Reshaping a minibinder against ClpS

The surface covered by this binder was a mostly helical patch of ClpS, the adapter protein of the ATP-dependent Clp protease, here from Bacillota. It mixed nonpolar methionine, valine and leucine side chains with acidic and other polar ones.

The target sequence: MSQVKKEQSKKTGIKIKFKEPSLYDVIMLNDDFTTMDFVVAILTELFDKNQPEAVELMLKVHKEGQAAVARYPFDIAETKRRAAVERARAEGFPFQLRLDKV

The starting minibinder, 89 residues long: EEEEPLDREERRELRELLREVRRRNPKREFREILRFLRSQGEKGYVEELEKSVEVLIRYLPEREARQLRRVLRFLRRVRRRRRRRRRRQ

Predicted starting complex, target first:
Amino acid sequence: MSQVKKEQSKKTGIKIKFKEPSLYDVIMLNDDFTTMDFVVAILTELFDKNQPEAVELMLKVHKEGQAAVARYPFDIAETKRRAAVERARAEGFPFQLRLDKV
Amino acid sequence: EEEEPLDREERRELRELLREVRRRNPKREFREILRFLRSQGEKGYVEELEKSVEVLIRYLPEREARQLRRVLRFLRRVRRRRRRRRRRQ
Repeated sequence: MSQVKKEQSKKTGIKIKFKEPSLYDVIMLNDDFTTMDFVVAILTELFDKNQPEAVELMLKVHKEGQAAVARYPFDIAETKRRAAVERARAEGFPFQLRLDKV
Repeated sequence: EEEEPLDREERRELRELLREVRRRNPKREFREILRFLRSQGEKGYVEELEKSVEVLIRYLPEREARQLRRVLRFLRRVRRRRRRRRRRQ
């Protein structure tokens, strides 16, 4: 009748750790060509900012050359970084994001 | 505290004001800020736009900030009119 059993719950000697994943800051870099409309759209649509928050971050990036705009585990941070850069290149902007391990 | 976009006449007034402000300052960065404000005024919410202008005023040199205070006063006038309308309902 039943032929195959899937062994589950094999414990490991390490006990898959339930500690917090490593976090990464998403760092936005300044450039002279990407428009304010694009930056605000990216920050509001991909990085969960409201419009005034996005404007403030954009001004910080302009003044300081860069700023951290968000913090996520690696997979989420990299997915959002890639999506943002792809949208920028589609519009011809040199917009850049970097991930820094926290 | 219902957010509403600018109506057609309010958008026209904003465009005229931003054009006047732009004429007074030829700097590319400031013109880009004004272009952004015009774009957001065509589609955005009045309260969010007002808050964005407040942020810009804090971060810009006094010459540019003074001009943006004219824009802020306009937006506050729009919000006062909407509060009056709500009280009468």

The binder's second helix set I33 and F36 against target M36, while its third laid V55, L56 and Y59 along target V55, E56 and L59. Each mutant was built on the working design, meaning the best one so far. All structures were predicted, and the binding outcomes were computed from them rather than measured.

Against the target, the F36V+L56K form was predicted to perform far worse than the starting design. Binder F36 had touched target M36, D37, V40 and V55, and binder L56 had met target V55 and L59. The mutant could not be placed reliably. Shrinking one nonpolar side chain and charging the other probably undermined the hydrophobic contact.

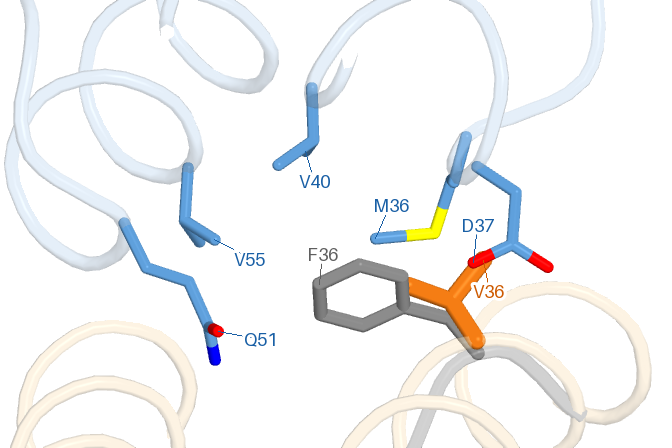
F36V overlaid on the earlier pose near target M36, V40 and V55, with the old side chain gray, the new one orange and target residues blue. These views use one predicted model apiece and draw its polar contacts as dashes; a bond that most other predictions lack is treated as absent in the text.

Computationally, the binder carrying I33V+F36M bound comparably to the working design, which stayed in place. Valine still reached target M36, while the new methionine rested on target V55 and M58. Hydrogen bonds to target D37 and Q51 disappeared elsewhere, but keeping both positions nonpolar may have preserved enough of the fit.

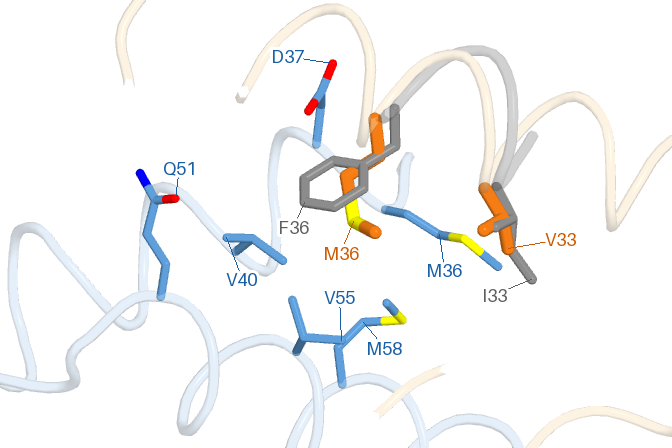
I33V+F36M beside target M36, V55 and M58.

The model indicated severely impaired binding for E48Q+K51W+S52E. The original residues, all on the third helix, had gathered around target Q51 and P52, with binder S52 hydrogen bonding to the glutamine. No dependable complex emerged, so crowding by the larger side chains was only a possible explanation.

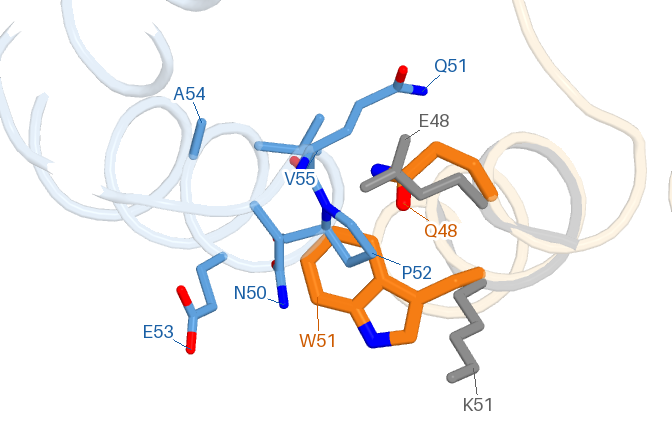
E48Q+K51W superimposed on the earlier pose near target Q51 and P52.

Judged against the working design, the S39T+Q40L mutant's predicted hold was looser. Threonine leaned on target D37, which serine had only grazed. Leucine kept the contact with target Q51 but could not replace the hydrogen bond from binder Q40 to target D37, a plausible cost in this setting.

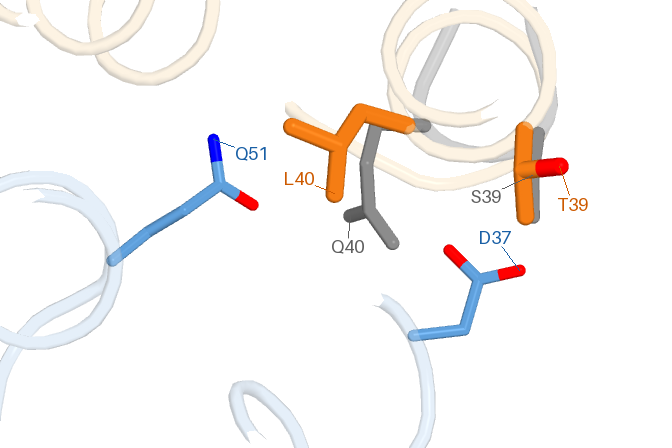
S39T+Q40L with target D37 and Q51.

Owing to S39A+S52R, the modelled complex weakened sharply, leaving its arrangement uncertain. Binder S39 had hardly met target D37, whereas binder S52 had hydrogen bonded to target Q51. A long, charged arginine in that small serine's place seemed the likelier problem, though it was not tested alone.

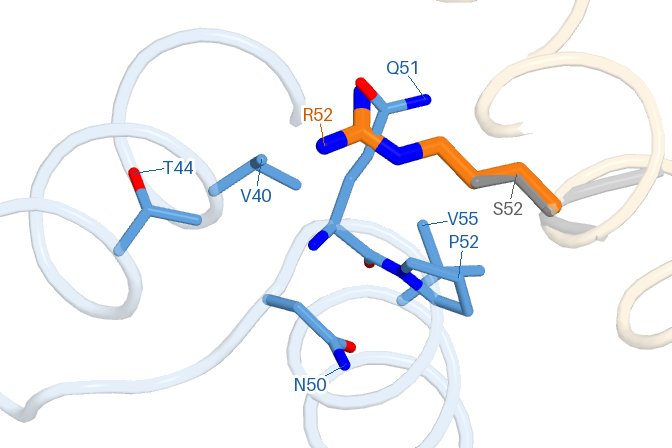
S52R laid onto the earlier pose near target Q51, P52 and V55.

All told, the E48Q+V55R mutant was expected to bind more weakly. Glutamine preserved the contacts with target Q51 and P52. Arginine left target V55 for P52 and formed a salt bridge with target E56, but binder Y59 lost its hydrogen bond and packing there. The new charge pair may simply have displaced a useful neighbor.

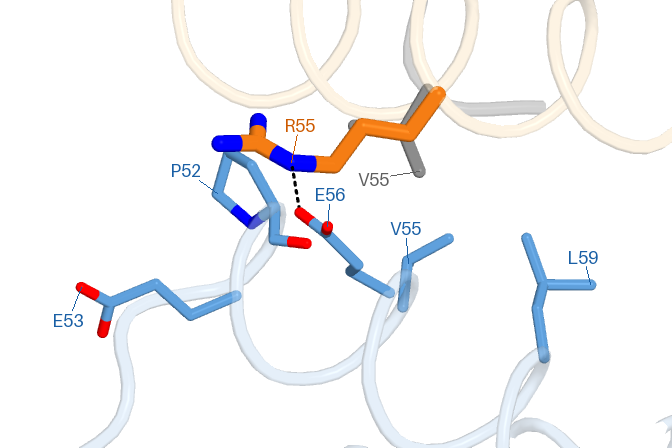
V55R among target P52, V55 and E56.

The G44A+L56I form performed better than the working design in the prediction. Binder position 44, in a loop, had no consistent target contact before or after, and isoleucine met target V55 and L59 as leucine had. Elsewhere, binder V55 gained target P52 and binder Q40 stopped packing against target Q51. These shifts did not clearly explain the gain. Both substitutions were carried forward.

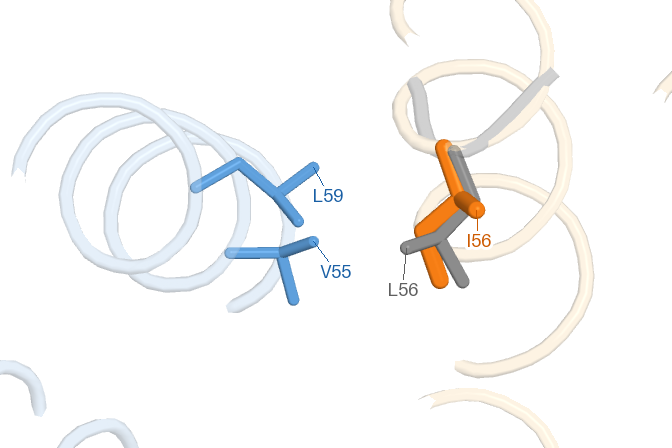
L56I next to target V55 and L59.

Computationally, the binder carrying F36L+Q40L bound favorably compared with the working design, and replaced it. Binder L36 kept target M36, D37 and V40 but let go of target V55. Binder L40 traded hydrogen bonds to target D37 and Q51 for packing against Q51, and binder E48 gained a backbone hydrogen bond to that glutamine. Q40L had earlier been part of a losing pair, so its value perhaps depended on its neighbors, or F36L outweighed it.

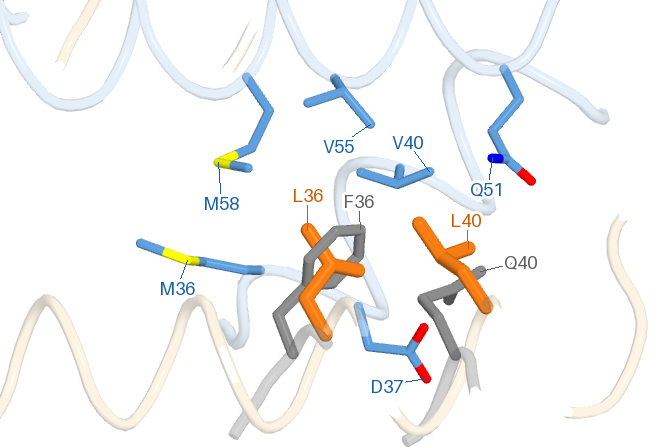
F36L+Q40L facing target M36, D37, V40 and Q51.

For E48M+I56Q, the model showed greatly impaired binding and no trustworthy placement. Binder E48 had packed and hydrogen bonded with target Q51, and binder I56 had covered target V55 and L59. Polar glutamine was probably a poor partner for that greasy pair, echoing the earlier lysine.

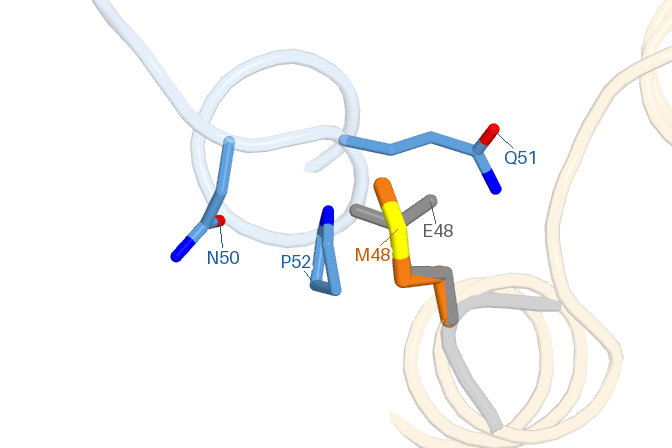
E48M overlaid on the earlier pose by target N50, Q51 and P52.

The I33G+V55A mutant's computed hold was far looser than the working design's. Glycine scarcely reached target M36, where isoleucine had packed, and alanine only brushed target E56, where valine had rested. Binder E48 also lost its backbone hydrogen bond. Trimming likely left gaps, and glycine may have destabilized the second helix.

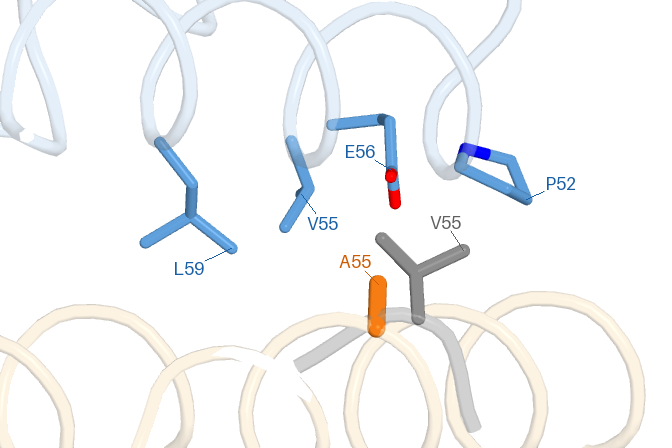
V55A opposite target V55, E56 and L59.

With L40A+E48D+Y59H, the predicted complex weakened. Alanine barely reached target Q51, and aspartate lay against target P52 instead of bonding to Q51. Histidine retained target L59 but lost the tyrosine's hydrogen bond and packing with target E56. Binder L36, S52 and I56 shed contacts too, suggesting a loosening across both helices.

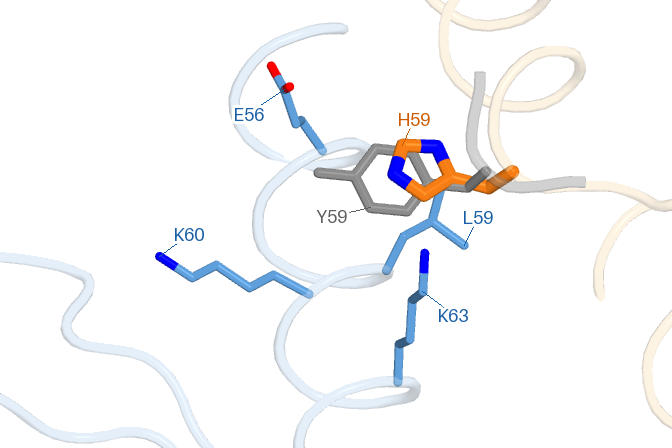
Y59H alongside target E56 and L59.

Overall, L36I+L40V+E48G was predicted to bind far more weakly. Isoleucine kept target M36 but lost D37 and V40, while the valine and glycine largely abandoned target Q51. New polar contacts from binder E32 and R35 did not compensate. Side chains that branch close to the backbone may have lacked leucine's reach here.

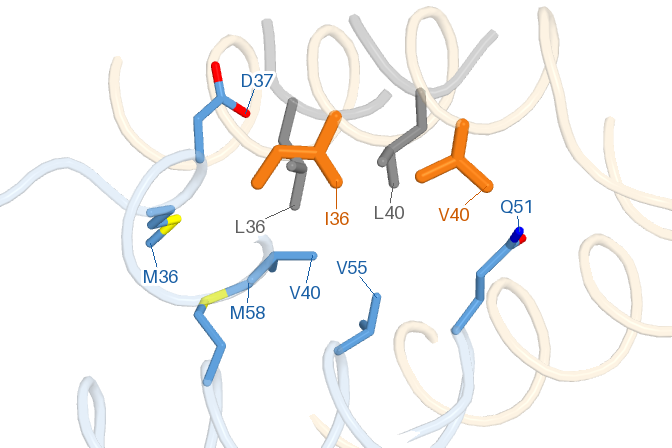
L36I+L40V near target M36, D37, V40 and Q51.

Against the target, the modelled A44Y+S52I+R58H form fared far worse than the working design. Tyrosine hydrogen bonded to target Q51, and isoleucine exchanged the serine's hydrogen bond for packing against target Q51, P52 and V55. However, histidine lost the salt bridge to target E56, and binder L40 and E48 gave up interactions with Q51. The added bulk possibly displaced better contacts than it made.

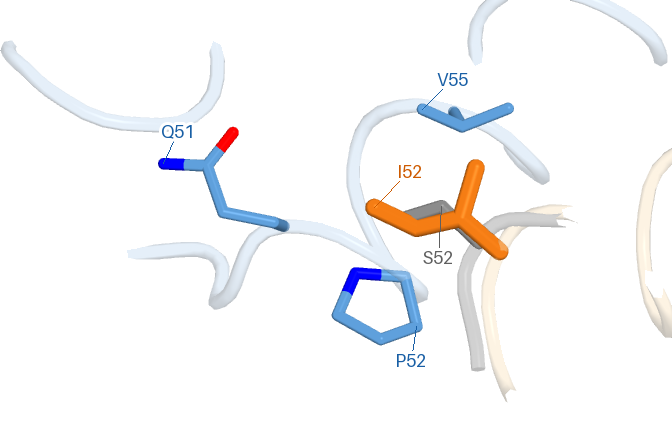
S52I with target Q51, P52 and V55.

In the computation, V55I+Y59F bound comparably to the working design and was not kept. Isoleucine added contact with target P52, while phenylalanine left target E56 and lay against target L59 and K63. Binder R58 lost its salt bridge as well. Extra nonpolar packing may have balanced the missing polar bonds.

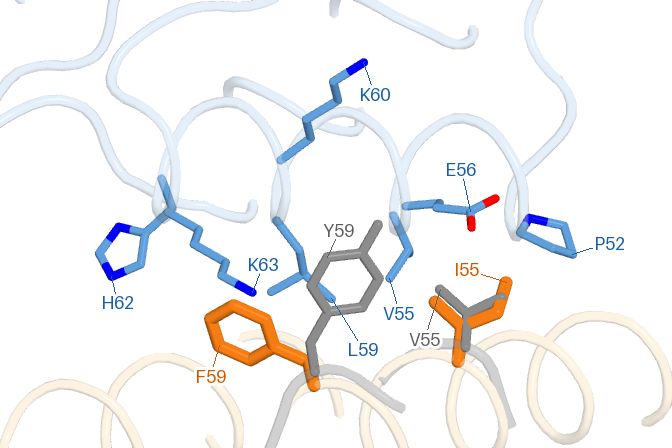
V55I+Y59F beside target P52, E56, L59 and K63.

The model indicated improved binding for R24E+S39I+E48D, which became the working design. Isoleucine packed against target D37 where serine had hydrogen bonded, and binder R35 gained a salt bridge to the same residue. Binder D48 kept the backbone hydrogen bond and packing with target Q51 and added P52. Binder position 24, on the first helix, made no lasting target contact either way. No substitution could be credited alone, particularly as E48D had also appeared in a weaker mutant.

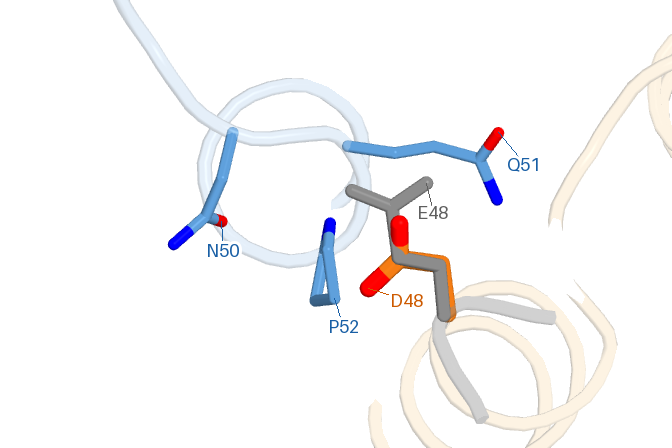
E48D next to target N50, Q51 and P52.

Measured against that design by prediction alone, the R35Q+S52N+V55P mutant's hold was far looser, with no reliable binding position. The replaced residues had supplied the salt bridge to target D37, a hydrogen bond to target Q51 and packing against target E56. Proline, which lacks a backbone amide hydrogen, probably also disturbed the third helix.

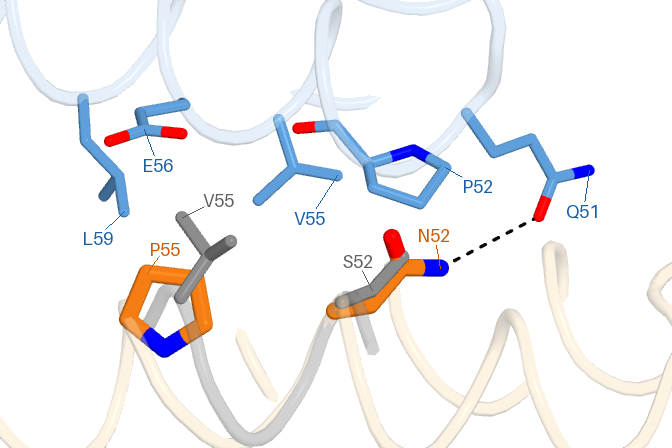
S52N+V55P superimposed on the earlier pose near target Q51, V55 and E56.

With N25V+Y59F, the modelled complex stayed about as strong as before, and the working design was retained. Binder position 25, in a loop, had no steady target contact in either form. Phenylalanine lost the hydrogen bond to target E56 and the contact with K60, yet still lay against E56 and L59. The ring apparently mattered more than its hydroxyl.

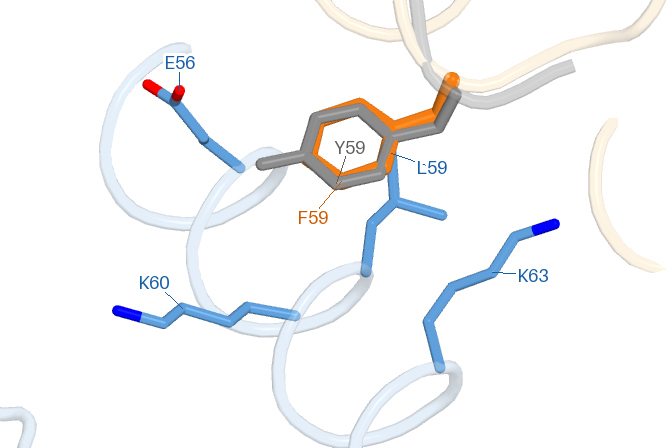
Y59F facing target E56, L59 and K60.

All told, S52W+Y59N was expected to bind far more weakly, and its position on the target was unresolved. Tryptophan put a very large side chain where serine had bonded to target Q51. Asparagine removed the ring that had covered target E56, L59 and K60. Either change could have been responsible.

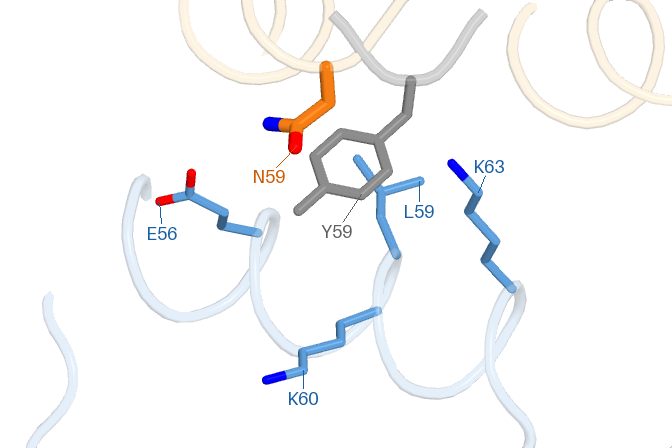
Y59N laid onto the earlier pose by target E56, L59 and K60.

The I39P+L40K+I56L form was predicted to perform far worse than the working design. Proline lost the packing against target D37, although lysine formed a salt bridge there after leaving target Q51. Binder D48 also lost Q51, and binder E29 lost its salt bridge to target K63. Leucine still met target V55 and L59, so a proline-distorted second helix seemed a likelier main cause.

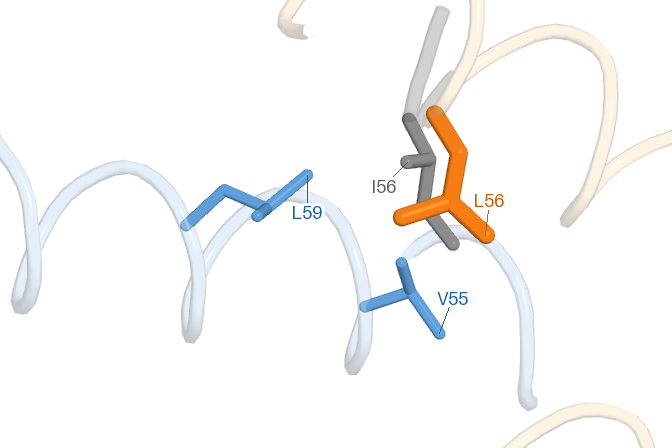
I56L beside target V55 and L59.

The best design overall carried R24E+F36L+S39I+Q40L+G44A+E48D+L56I. It was predicted to bind far better than the start, with a confidently modelled interface.

Its sequence: EEEEPLDREERRELRELLREVRRENPKREFREILRLLRILGEKAYVEDLEKSVEVIIRYLPEREARQLRRVLRFLRRVRRRRRRRRRRQ

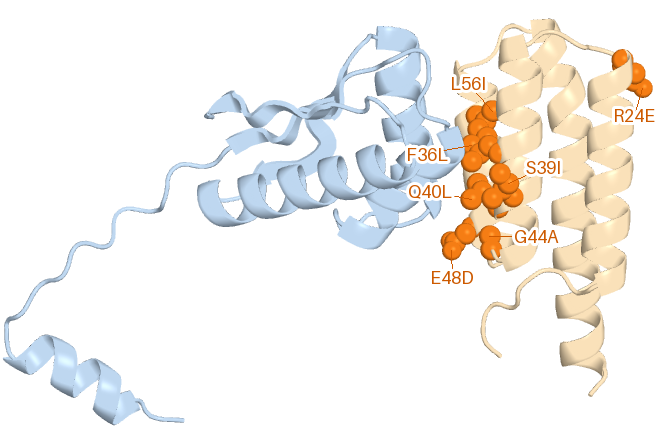
The whole final complex, with the target pale blue, the binder pale orange and side chains that differ from the start as orange spheres.

On this face of ClpS, the predictions favored nonpolar side chains with enough reach. That meant isoleucine or valine at binder position 33 against target M36, leucine at 36 against target M36 and D37, valine or isoleucine at 55 against target E56, and isoleucine at 56 against target V55 and L59. Tyrosine or phenylalanine suited binder position 59, over target L59. In the best design, binder I39 and L40 extended the packing to target D37 and Q51.

The favored polar contacts included hydrogen bonds to target Q51 from binder D48 and the small S52; every mutant that replaced this serine was predicted to be far worse. Binder R35, R58 and E29 paired with the opposite charges of target D37, E56 and K63.

The predictions disfavored mutants with glycine or proline in the contacting helices, polar or charged residues at binder position 56, or bulk at 52, as well as new salt bridges gained at the expense of existing contacts. Because substitutions always came in groups, each of these preferences remained an inference.